# Fitting a minibinder to phosphoglycerate kinase

How does a small protein grip a surface where charges, hydrocarbon side chains and exposed backbone lie side by side? Polar groups give up water when they enter an interface and need new partners, while nonpolar groups need a matching shape. This site on phosphoglycerate kinase from Bacillaceae poses both demands to a 66-residue minibinder.

Target sequence: MRIGFIRHGRTSWNKDRRAQGSSDIHLDQDGRKEAEKLAQHLDRNEWSVIVSSHLARAKQTADIIAETLGIEVLIDQRLREASGGMIEGTTEQERIEKWGENWRALDLGIEAEEIVVARAREAITEFEENFHGKNILIVSHGSFLRHYFKSALPTLNHDSHLFNTSLTIVEKQNDDWVNVVYNSTPHLNQ

Starting binder sequence: MYPDINPKEFEFFYKLARRKARAAGIDVSDEDILEMYEEYLAVPEDQESNLMSTVIYEFLDRKRRR

A model of the two together, with the target as the first chain:
Amino acid sequence: MRIGFIRHGRTSWNKDRRAQGSSDIHLDQDGRKEAEKLAQHLDRNEWSVIVSSHLARAKQTADIIAETLGIEVLIDQRLREASGGMIEGTTEQERIEKWGENWRALDLGIEAEEIVVARAREAITEFEENFHGKNILIVSHGSFLRHYFKSALPTLNHDSHLFNTSLTIVEKQNDDWVNVVYNSTPHLNQ
Amino acid sequence: MYPDINPKEFEFFYKLARRKARAAGIDVSDEDILEMYEEYLAVPEDQESNLMSTVIYEFLDRKRRR
């Protein structure tokens, strides 16, 4: 079984480097083009289904890919981005100016990493069981995926912030997930 | 390759980088700070990271080890 993890395409808040969290920001035009390029890169005979976050930027990415591949999109809210609380809509400069360099030590309502990991593991374990023997795509978000990979895939050598429409593929081997491709974007720069 | 520089953000970053370099006792040129800023812009934003301080610290650590 293979799982392909995809970070949603670009939004205007990605372009402006603003935290998005639970804010329901849509893909911008370049984000739609990114998703179309990824869809053309994927082998339609490899992937059986897409499971997507319900947030618009993820669902729109999934819908574009699914149309090209001719596969079903399922929604699972457990794949949503880590909630950002008070930092949603802010840039790093704005956060430092408002709360100081140590703003992460404040209780700003940011969803704790442990909570994100718990819902990620629950969802992905369920998908492994429900889609046993199939290859699935998961469309989700930067912080969600980074938290999950750090916890569940410790053999990944990169402390990498994921690019929009990046593809990470893992394969089940002897009860372990093995990384095949990590944070890959060959479809964006040809 | 890199996006256009936002002058207000760059000015903010410049002051932050010089302050941290001074506190670390490391001499930095304007070219060093521009390189730091380009490294910062090359990392995709997500809400959990403190990328400005992290990029500056890692750059200064590399310069110290030279």
């Amino acid at each position: 079984m293979r799982i392909g993890f995809i970070r949603h395409g670009r939004t205007s808040w990605n372009k402006d480097r603003r935290a998005q969290g639970s804010s329901d920001i849509h893909l911008d035009q370049d984000g739609r083009k990114e998703a179309e390029k990824l869809a053309q890169h994927l082998d339609r005979n490899e992937w059986s289904v897409i499971v997507s976050s319900h947030l618009a930027r993820a669902k729109q990415t999934a819908d574009i890919i699914a149309e090209t591949l001719g596969i079903e999109v399922l929604i699972d809210q457990r794949l949503r981005e880590a909630s950002g609380g008070m930092i949603e809509g802010t840039t790093e400069q704005e956060r430092i100016e408002k709360w100081g360099e140590n703003w992460r030590a404040l209780d700003l309502g940011i969803e704790a990493e442990e909570i994100v990991v718990a819902r990620a593991r629950e969802a992905i374990t369920e998908f492994e069981e429900n889609f046993h023997g199939k290859n699935i795509l998961i469309v989700s978000h930067g912080s969600f995926l980074r938290h999950y990979f750090k916890s569940a895939l410790p053999t990944l050598n990169h402390d990498s912030h994921l690019f929009n429409t990046s593809l990470t593929i893992v394969e089940k081997q002897n009860d372990d997930w093995v990384n095949v491709v990590y944070n890959s974007t060959p479809h964006l720069n040809q | 390759m890199y996006p256009d520089i936002n002058p207000k953000e760059f000015e903010f970053f410049y002051k932050l980088a010089r302050r941290k370099a001074r506190a670390a006792g490391i001499d930095v040129s304007d070219e060093d700070i521009l390189e730091m800023y380009e490294e910062y812009l090359a990392v995709p934003e997500d809400q959990e990271s403190n990328l400005m301080s992290t990029v500056i610290y890692e750059f200064l650590d590399r310069k110290r080890r030279r």

All structures and effects on binding here are computed rather than measured. Each variant carries one binder mutation and is compared with the baseline, the best design up to that point.

## Glutamine 47 to tyrosine

Problem: Is changing glutamine 47 to tyrosine likely to reinforce the interaction with the target?

Solution: No, it likely undermines it, and the starting design remains the baseline. Gln47 sits in the binder loop between helices 2 and 3, packing against target Ala19 and hydrogen bonding to the backbone of target Gly21 and Ala82.

Tyrosine loses the Gly21 bond but reaches target Gly84 and Ile87, and its backbone bonds to target Arg104. Meanwhile, binder Asn50 loses its packing against that arginine. The large ring may fit only at a cost to the surrounding loop.

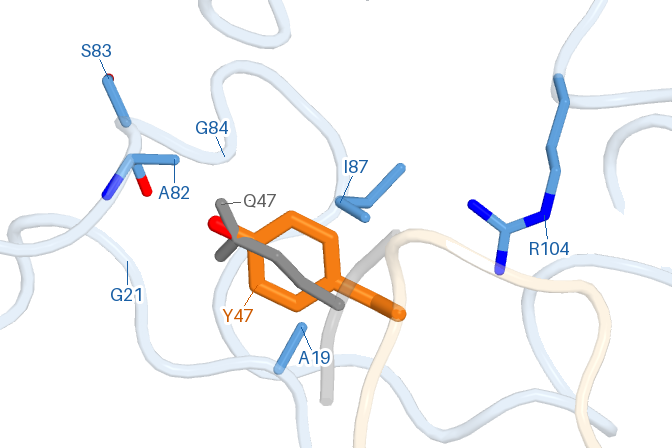
Glutamine 47 to tyrosine, with the old side chain in gray, the new one in orange and target residues, including Ala19, Gly21 and Ala82, in blue. Only one of the repeated predictions is pictured each time, with dashes for its possible hydrogen bonds; only those that persist from model to model count as bonds in the text.

## Glutamate 48 to aspartate

Problem: Is glutamate 48 to aspartate an upgrade?

Solution: No, it is predicted to be more of a sidegrade, so glutamate stays. In the binder loop, Glu48 hydrogen bonds to target His147 and, through its backbone, to target Arg104. The shorter aspartate keeps the charge and the backbone bond but loses the bond to His147, which therefore seems dispensable.

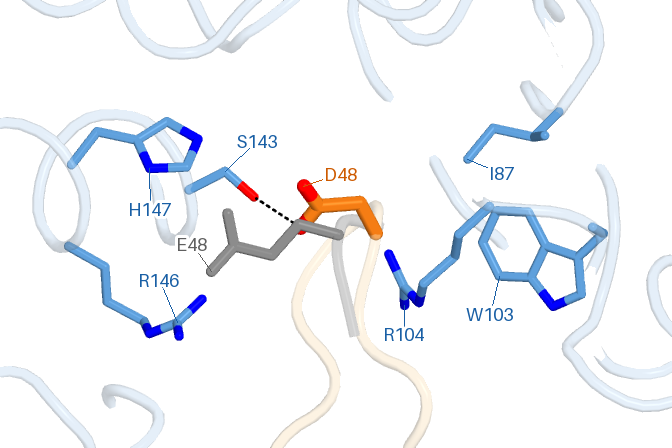
Glutamate 48 to aspartate, near target Arg104, Arg146 and His147.

## Tyrosine 40 to glutamine

Problem: Is the tyrosine 40 to glutamine variant better, worse or the same as the baseline for binding?

Solution: It is predicted to be worse and is set aside. Tyr40, in binder helix 2, lies against target Arg17 and makes a backbone hydrogen bond to it. Glutamine only grazes the arginine, and a new hydrogen bond from binder Asn50 to target Arg104 does not make up the difference. The aromatic ring probably offers Arg17 a broad surface that a slender amide cannot.

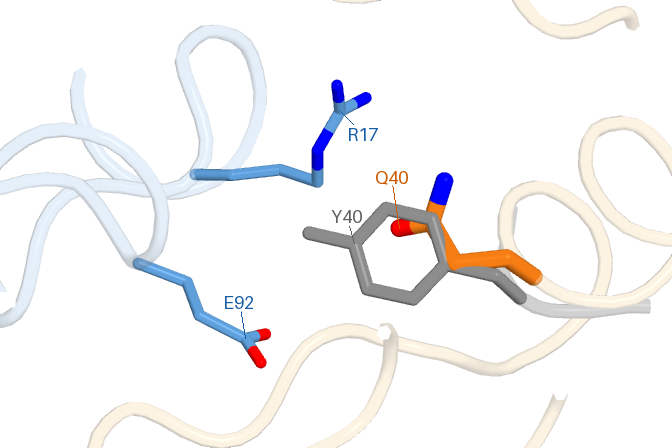
Tyrosine 40 to glutamine, with target Arg17 and Glu92.

## Glutamine 47 to leucine

Problem: What binding outcome is expected from glutamine 47 to leucine, relative to the baseline?

Solution: Binding is likely improved, and this variant becomes the baseline. Leucine gives up glutamine's hydrogen bonds to the target backbone and nestles against target Ala19, Gly21, Glu81, Ala82 and Gly84. Its own backbone bonds to target Arg104 and Ser143. Next door, binder Asp46 gains packing against target Gly142 and loses its salt bridge to target Arg146.

A patch rich in alanine and glycine plausibly suits a compact hydrocarbon, which is easy to remove from water. The tyrosine result suggests that bulk alone is not enough.

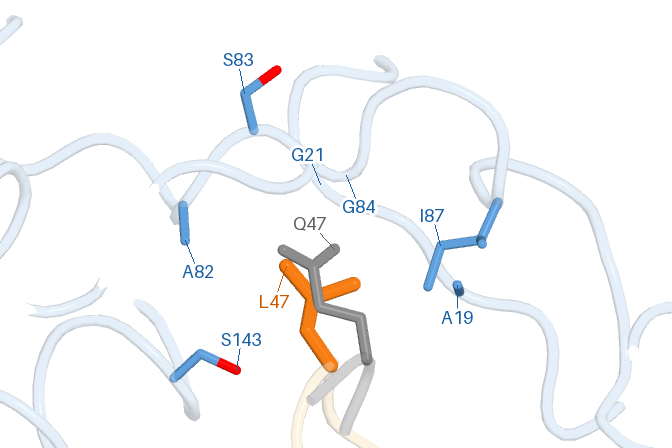
Glutamine 47 to leucine, among target Ala19, Gly21, Ala82 and Gly84.

## Aspartate 46 to glutamine

Problem: What does aspartate 46 to glutamine mean for target engagement?

Solution: Engagement is predicted to be much weaker, so aspartate stays. In the baseline, this loop residue rests against target Gly142 and His161 and hydrogen bonds to the histidine. Glutamine bonds to the Gly142 backbone instead and adds packing against target Arg146, while binder Leu47 loses its backbone bond to target Arg104.

Removing a negative charge near Arg146 may be costly, and the longer side chain may also shift the loop. This variant cannot separate the two effects.

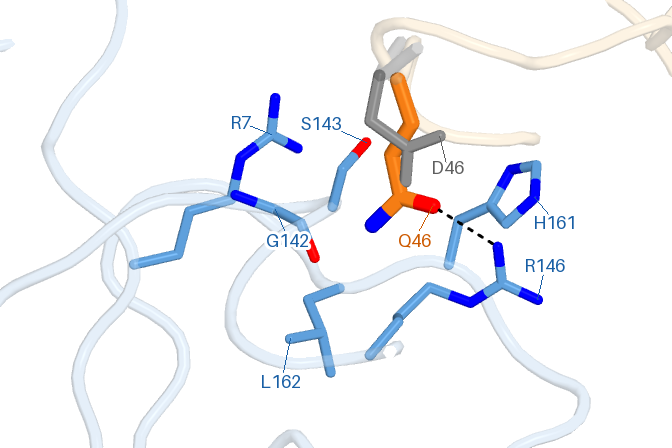
Aspartate 46 to glutamine, beside target Gly142, Arg146 and His161.

## Glutamate 48 to tryptophan

Problem: Does glutamate 48 to tryptophan make the binder stickier to the target?

Solution: No, it is modelled as less sticky, and the baseline stands. Glu48 now leans against target His147. Tryptophan keeps that contact, hydrogen bonds to the histidine and spreads onto target Arg104 and Ile110. These added contacts do not explain the decline. Since aspartate is tolerated, losing the negative charge near the target's arginines is a plausible cause.

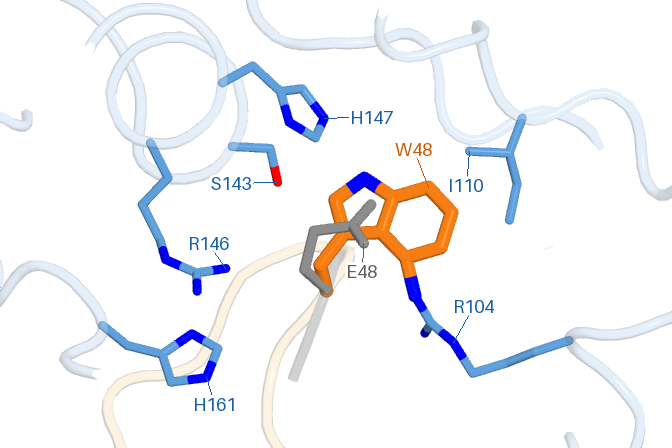
Glutamate 48 to tryptophan, with target Arg104, Ile110 and His147.

## Isoleucine 26 to valine

Problem: Is isoleucine 26 to valine likely to strengthen the interaction?

Solution: No, it likely leaves it as it is, and isoleucine is kept. Neither side chain makes a lasting contact with the target from this binder loop position, so trimming one carbon presumably goes unnoticed at the interface.

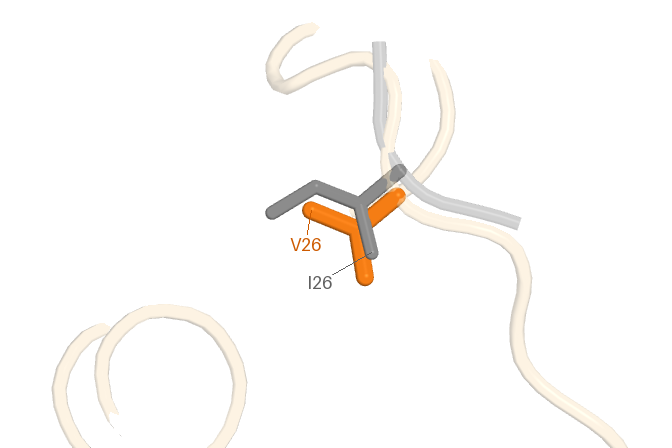
Isoleucine 26 to valine, with no target residue close enough to be drawn.

## Leucine 51 to glutamine

Problem: Does leucine 51 to glutamine count as an upgrade?

Solution: No, the prediction is a sidegrade, and leucine stays. Leu51, in binder helix 3, only brushes target Glu92. Glutamine settles against target Glu92, Trp103 and Arg104. The extra contact brings no clear benefit, perhaps because partly burying an amide costs about as much as the packing returns.

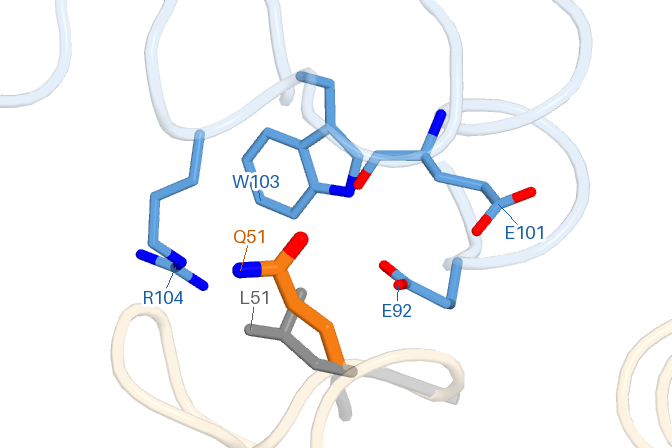
Leucine 51 to glutamine, near target Glu92, Trp103 and Arg104.

## Lysine 8 to arginine

Problem: Does the lysine 8 to arginine variant bind better than, worse than or the same as the baseline?

Solution: Predicted binding is about the same, so the mutation is not adopted. From binder helix 1, both side chains merely skim target Gln93. With the charge preserved and no new partner engaged, there seems little to gain or lose.

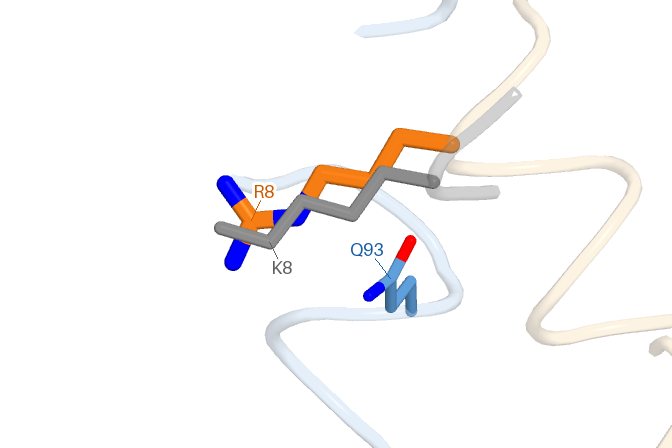
Lysine 8 to arginine, with target Gln93.

## Leucine 51 to lysine

Problem: How is binding expected to compare with the baseline after changing leucine 51 to lysine?

Solution: It is likely comparable, and the baseline is unchanged. Lysine could in principle pair with target Glu92, but like leucine it makes only glancing contact. Placing opposite charges near each other does not guarantee a salt bridge.

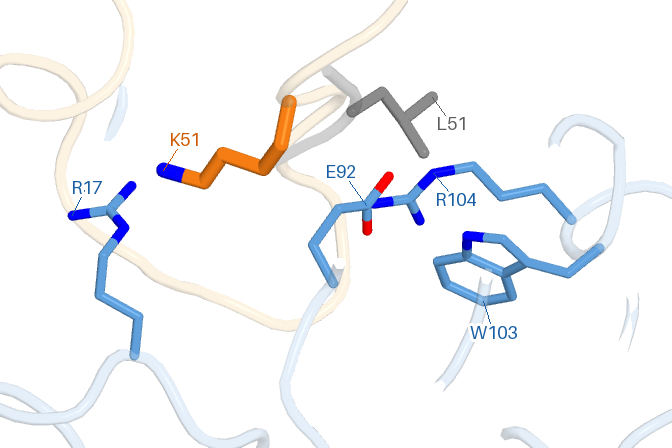
Leucine 51 to lysine, with target Arg17, Glu92, Trp103 and Arg104.

## Methionine 52 to proline

Problem: What is the predicted consequence of methionine 52 to proline for target engagement?

Solution: Engagement is expected to be far weaker, so methionine stays. Met52, in binder helix 3, presses against target Glu92 and Ile96. The proline variant cannot be placed reliably on the target, so its contacts are unknown. Proline lacks methionine's reach, restricts the backbone and has no amide hydrogen to donate, so it may disturb both the packing and the helix.

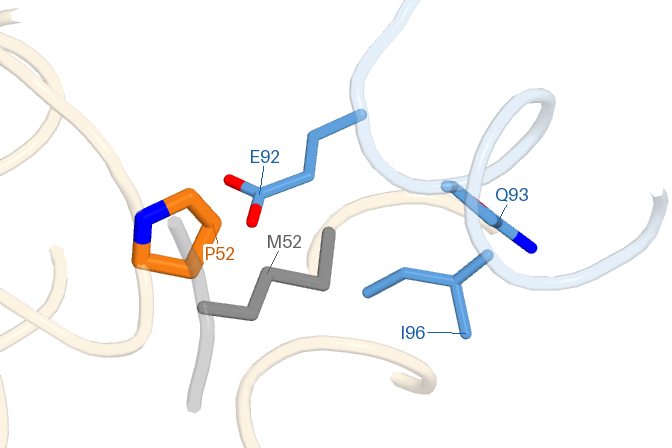
Methionine 52 to proline, near target Glu92, Gln93 and Ile96.

## Serine 53 to aspartate

Problem: Is the binder stickier after changing serine 53 to aspartate?

Solution: No, it is computed to be about equally sticky, and the baseline holds. Ser53, in binder helix 3, hydrogen bonds to target Glu101. Aspartate replaces that bond with a close approach of two negative charges.

Shifts elsewhere may offset the repulsion. Binder Asp46 trades packing against target His161 for a salt bridge to target Arg146, and binder Pro44 and Leu51 gain contacts with His161. Binder Leu47, however, loses contacts with target Ala19 and Arg104.

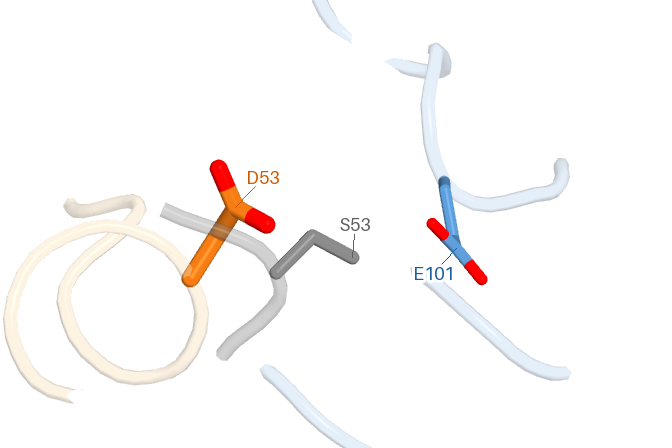
Serine 53 to aspartate, beside target Glu101.

## Serine 49 to glycine

Problem: Is the interaction likely to be reinforced by serine 49 to glycine?

Solution: No, it is likely undermined, and serine is retained. Both residues make a backbone hydrogen bond from the binder loop to target Arg104. Elsewhere, binder Leu51 gains packing against target His161, while binder Leu16 loses it against target Glu101. The contacts offer no clear explanation, though glycine may make the loop more flexible and costlier to hold in its bound shape.

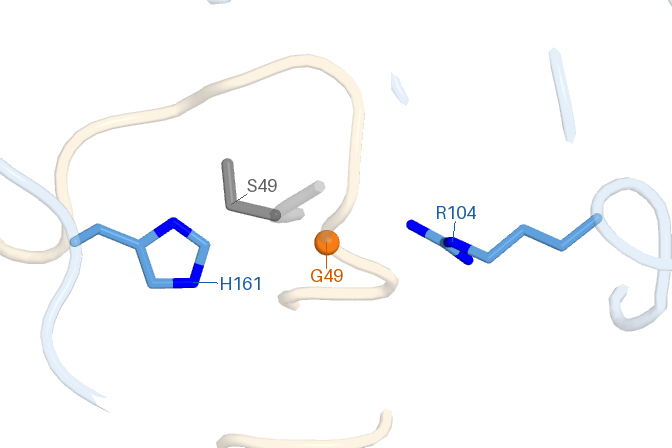
Serine 49 to glycine, with target Arg104 and His161.

## Glutamate 48 to arginine

Problem: Is glutamate 48 to arginine an upgrade on the baseline?

Solution: No, it is predicted to be a severe downgrade and is dropped. Glu48 rests against target His147, whereas the arginine variant yields no trustworthy bound arrangement. Repulsion from nearby target Arg104 and Arg146 is a reasonable inference. It fits the series at this position: negative aspartate is tolerated, neutral tryptophan fares worse and positive arginine far worse, although size may also contribute.

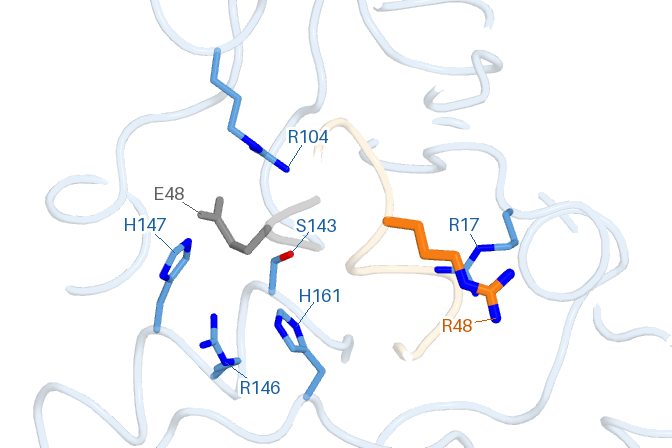
Glutamate 48 to arginine, laid onto the earlier design's pose, near target Arg104, Arg146 and His147.

## Serine 53 to leucine

Problem: For binding the target, is serine 53 to leucine better, worse or the same?

Solution: It is predicted to be better, and Leu53 joins Leu47 in the baseline. Leucine replaces serine's hydrogen bond to target Glu101 with packing, plausibly along the glutamate's hydrocarbon stem. Binder Pro44 gains a backbone bond to target His161, and binder Leu51 packs against that histidine. Binder Asp46 leaves it for a salt bridge with target Arg146, while binder Leu16 loses its packing against Glu101.

The same gains elsewhere accompany aspartate at position 53 without an improvement, which suggests that leucine's own packing and lack of charge matter.

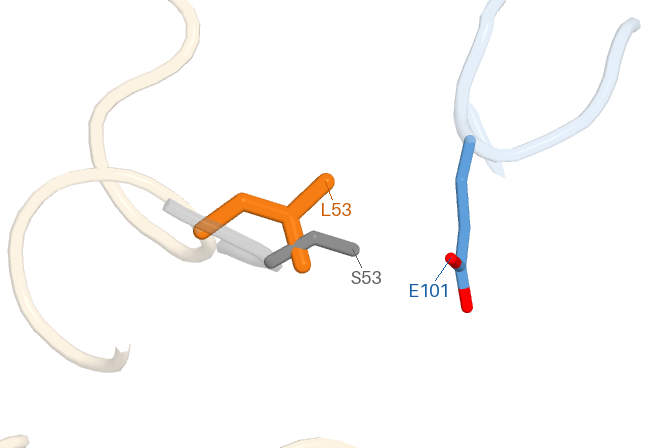
Serine 53 to leucine, beside target Glu101.

## Phenylalanine 12 to histidine

Problem: Relative to the baseline, what is the expected binding outcome of phenylalanine 12 to histidine?

Solution: Binding is predicted to be greatly impaired, so phenylalanine stays. Phe12, in binder helix 1, lies across Gln93, Ile96 and Glu97 of a target helix. With histidine, no dependable model of the complex emerges. The smaller, more polar ring is probably a poor cover for Ile96 and the carbon atoms of its neighbours.

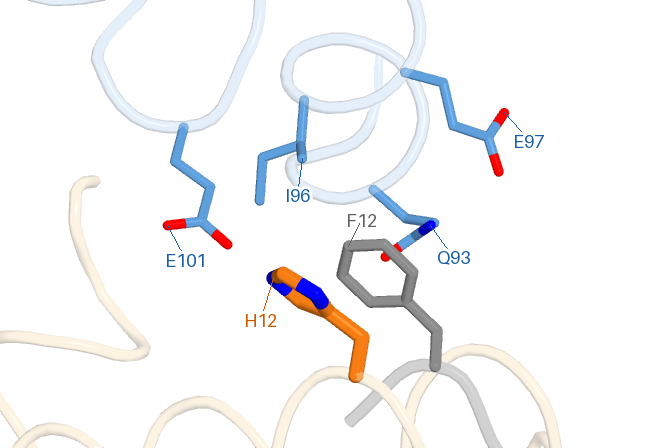
Phenylalanine 12 to histidine, with target Gln93, Ile96 and Glu97.

## The resulting design

The best design carries glutamine 47 to leucine and serine 53 to leucine. Its predicted binding is far better than that of the starting design, and its interface is modelled with confidence.

Final binder sequence: MYPDINPKEFEFFYKLARRKARAAGIDVSDEDILEMYEEYLAVPEDLESNLMLTVIYEFLDRKRRR

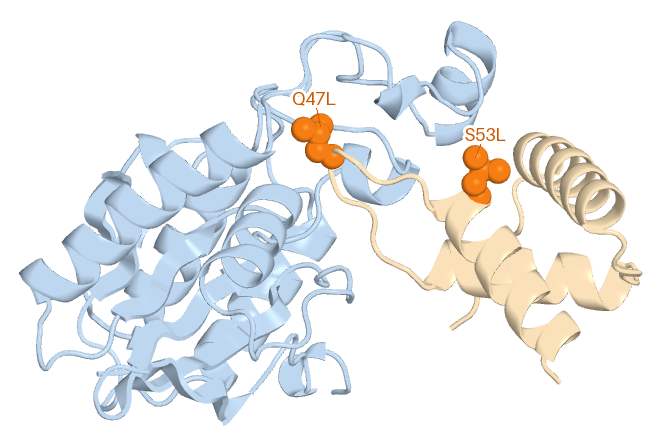
The whole final complex, with the target in pale blue, the binder in pale orange and the side chains of binder Leu47 and Leu53 as orange spheres.

## What this target wants from a binder

The predictions favor a closely fitted binder loop that mixes acidic and nonpolar side chains. Position 47 suits a compact hydrophobic residue, with leucine finally resting against target Ala82, Gly84 and Ile87. Position 46 favors aspartate near target Arg146, position 48 accepts either acid, and position 49 prefers serine to glycine.

On the binder's helices, they favor packing surfaces: phenylalanine at 12 against target Ile96, tyrosine at 40 against target Arg17, methionine at 52 against target Glu92 and leucine at 53 against target Glu101. Positions 8, 26 and 51 tolerate the mutations tried.

Other modelled contacts remain untested by mutation. Binder Arg19 and Lys20 form salt bridges with target Glu101, binder Glu45 pairs with target Arg17, and binder Val43 and Pro44 cover target His161.

The predictions argue against removing the negative charge at 46 or 48, putting a bulky ring at 47 or 48, introducing glycine at 49 or proline at 52, and replacing the aromatic residues at 12 and 40 with smaller polar ones.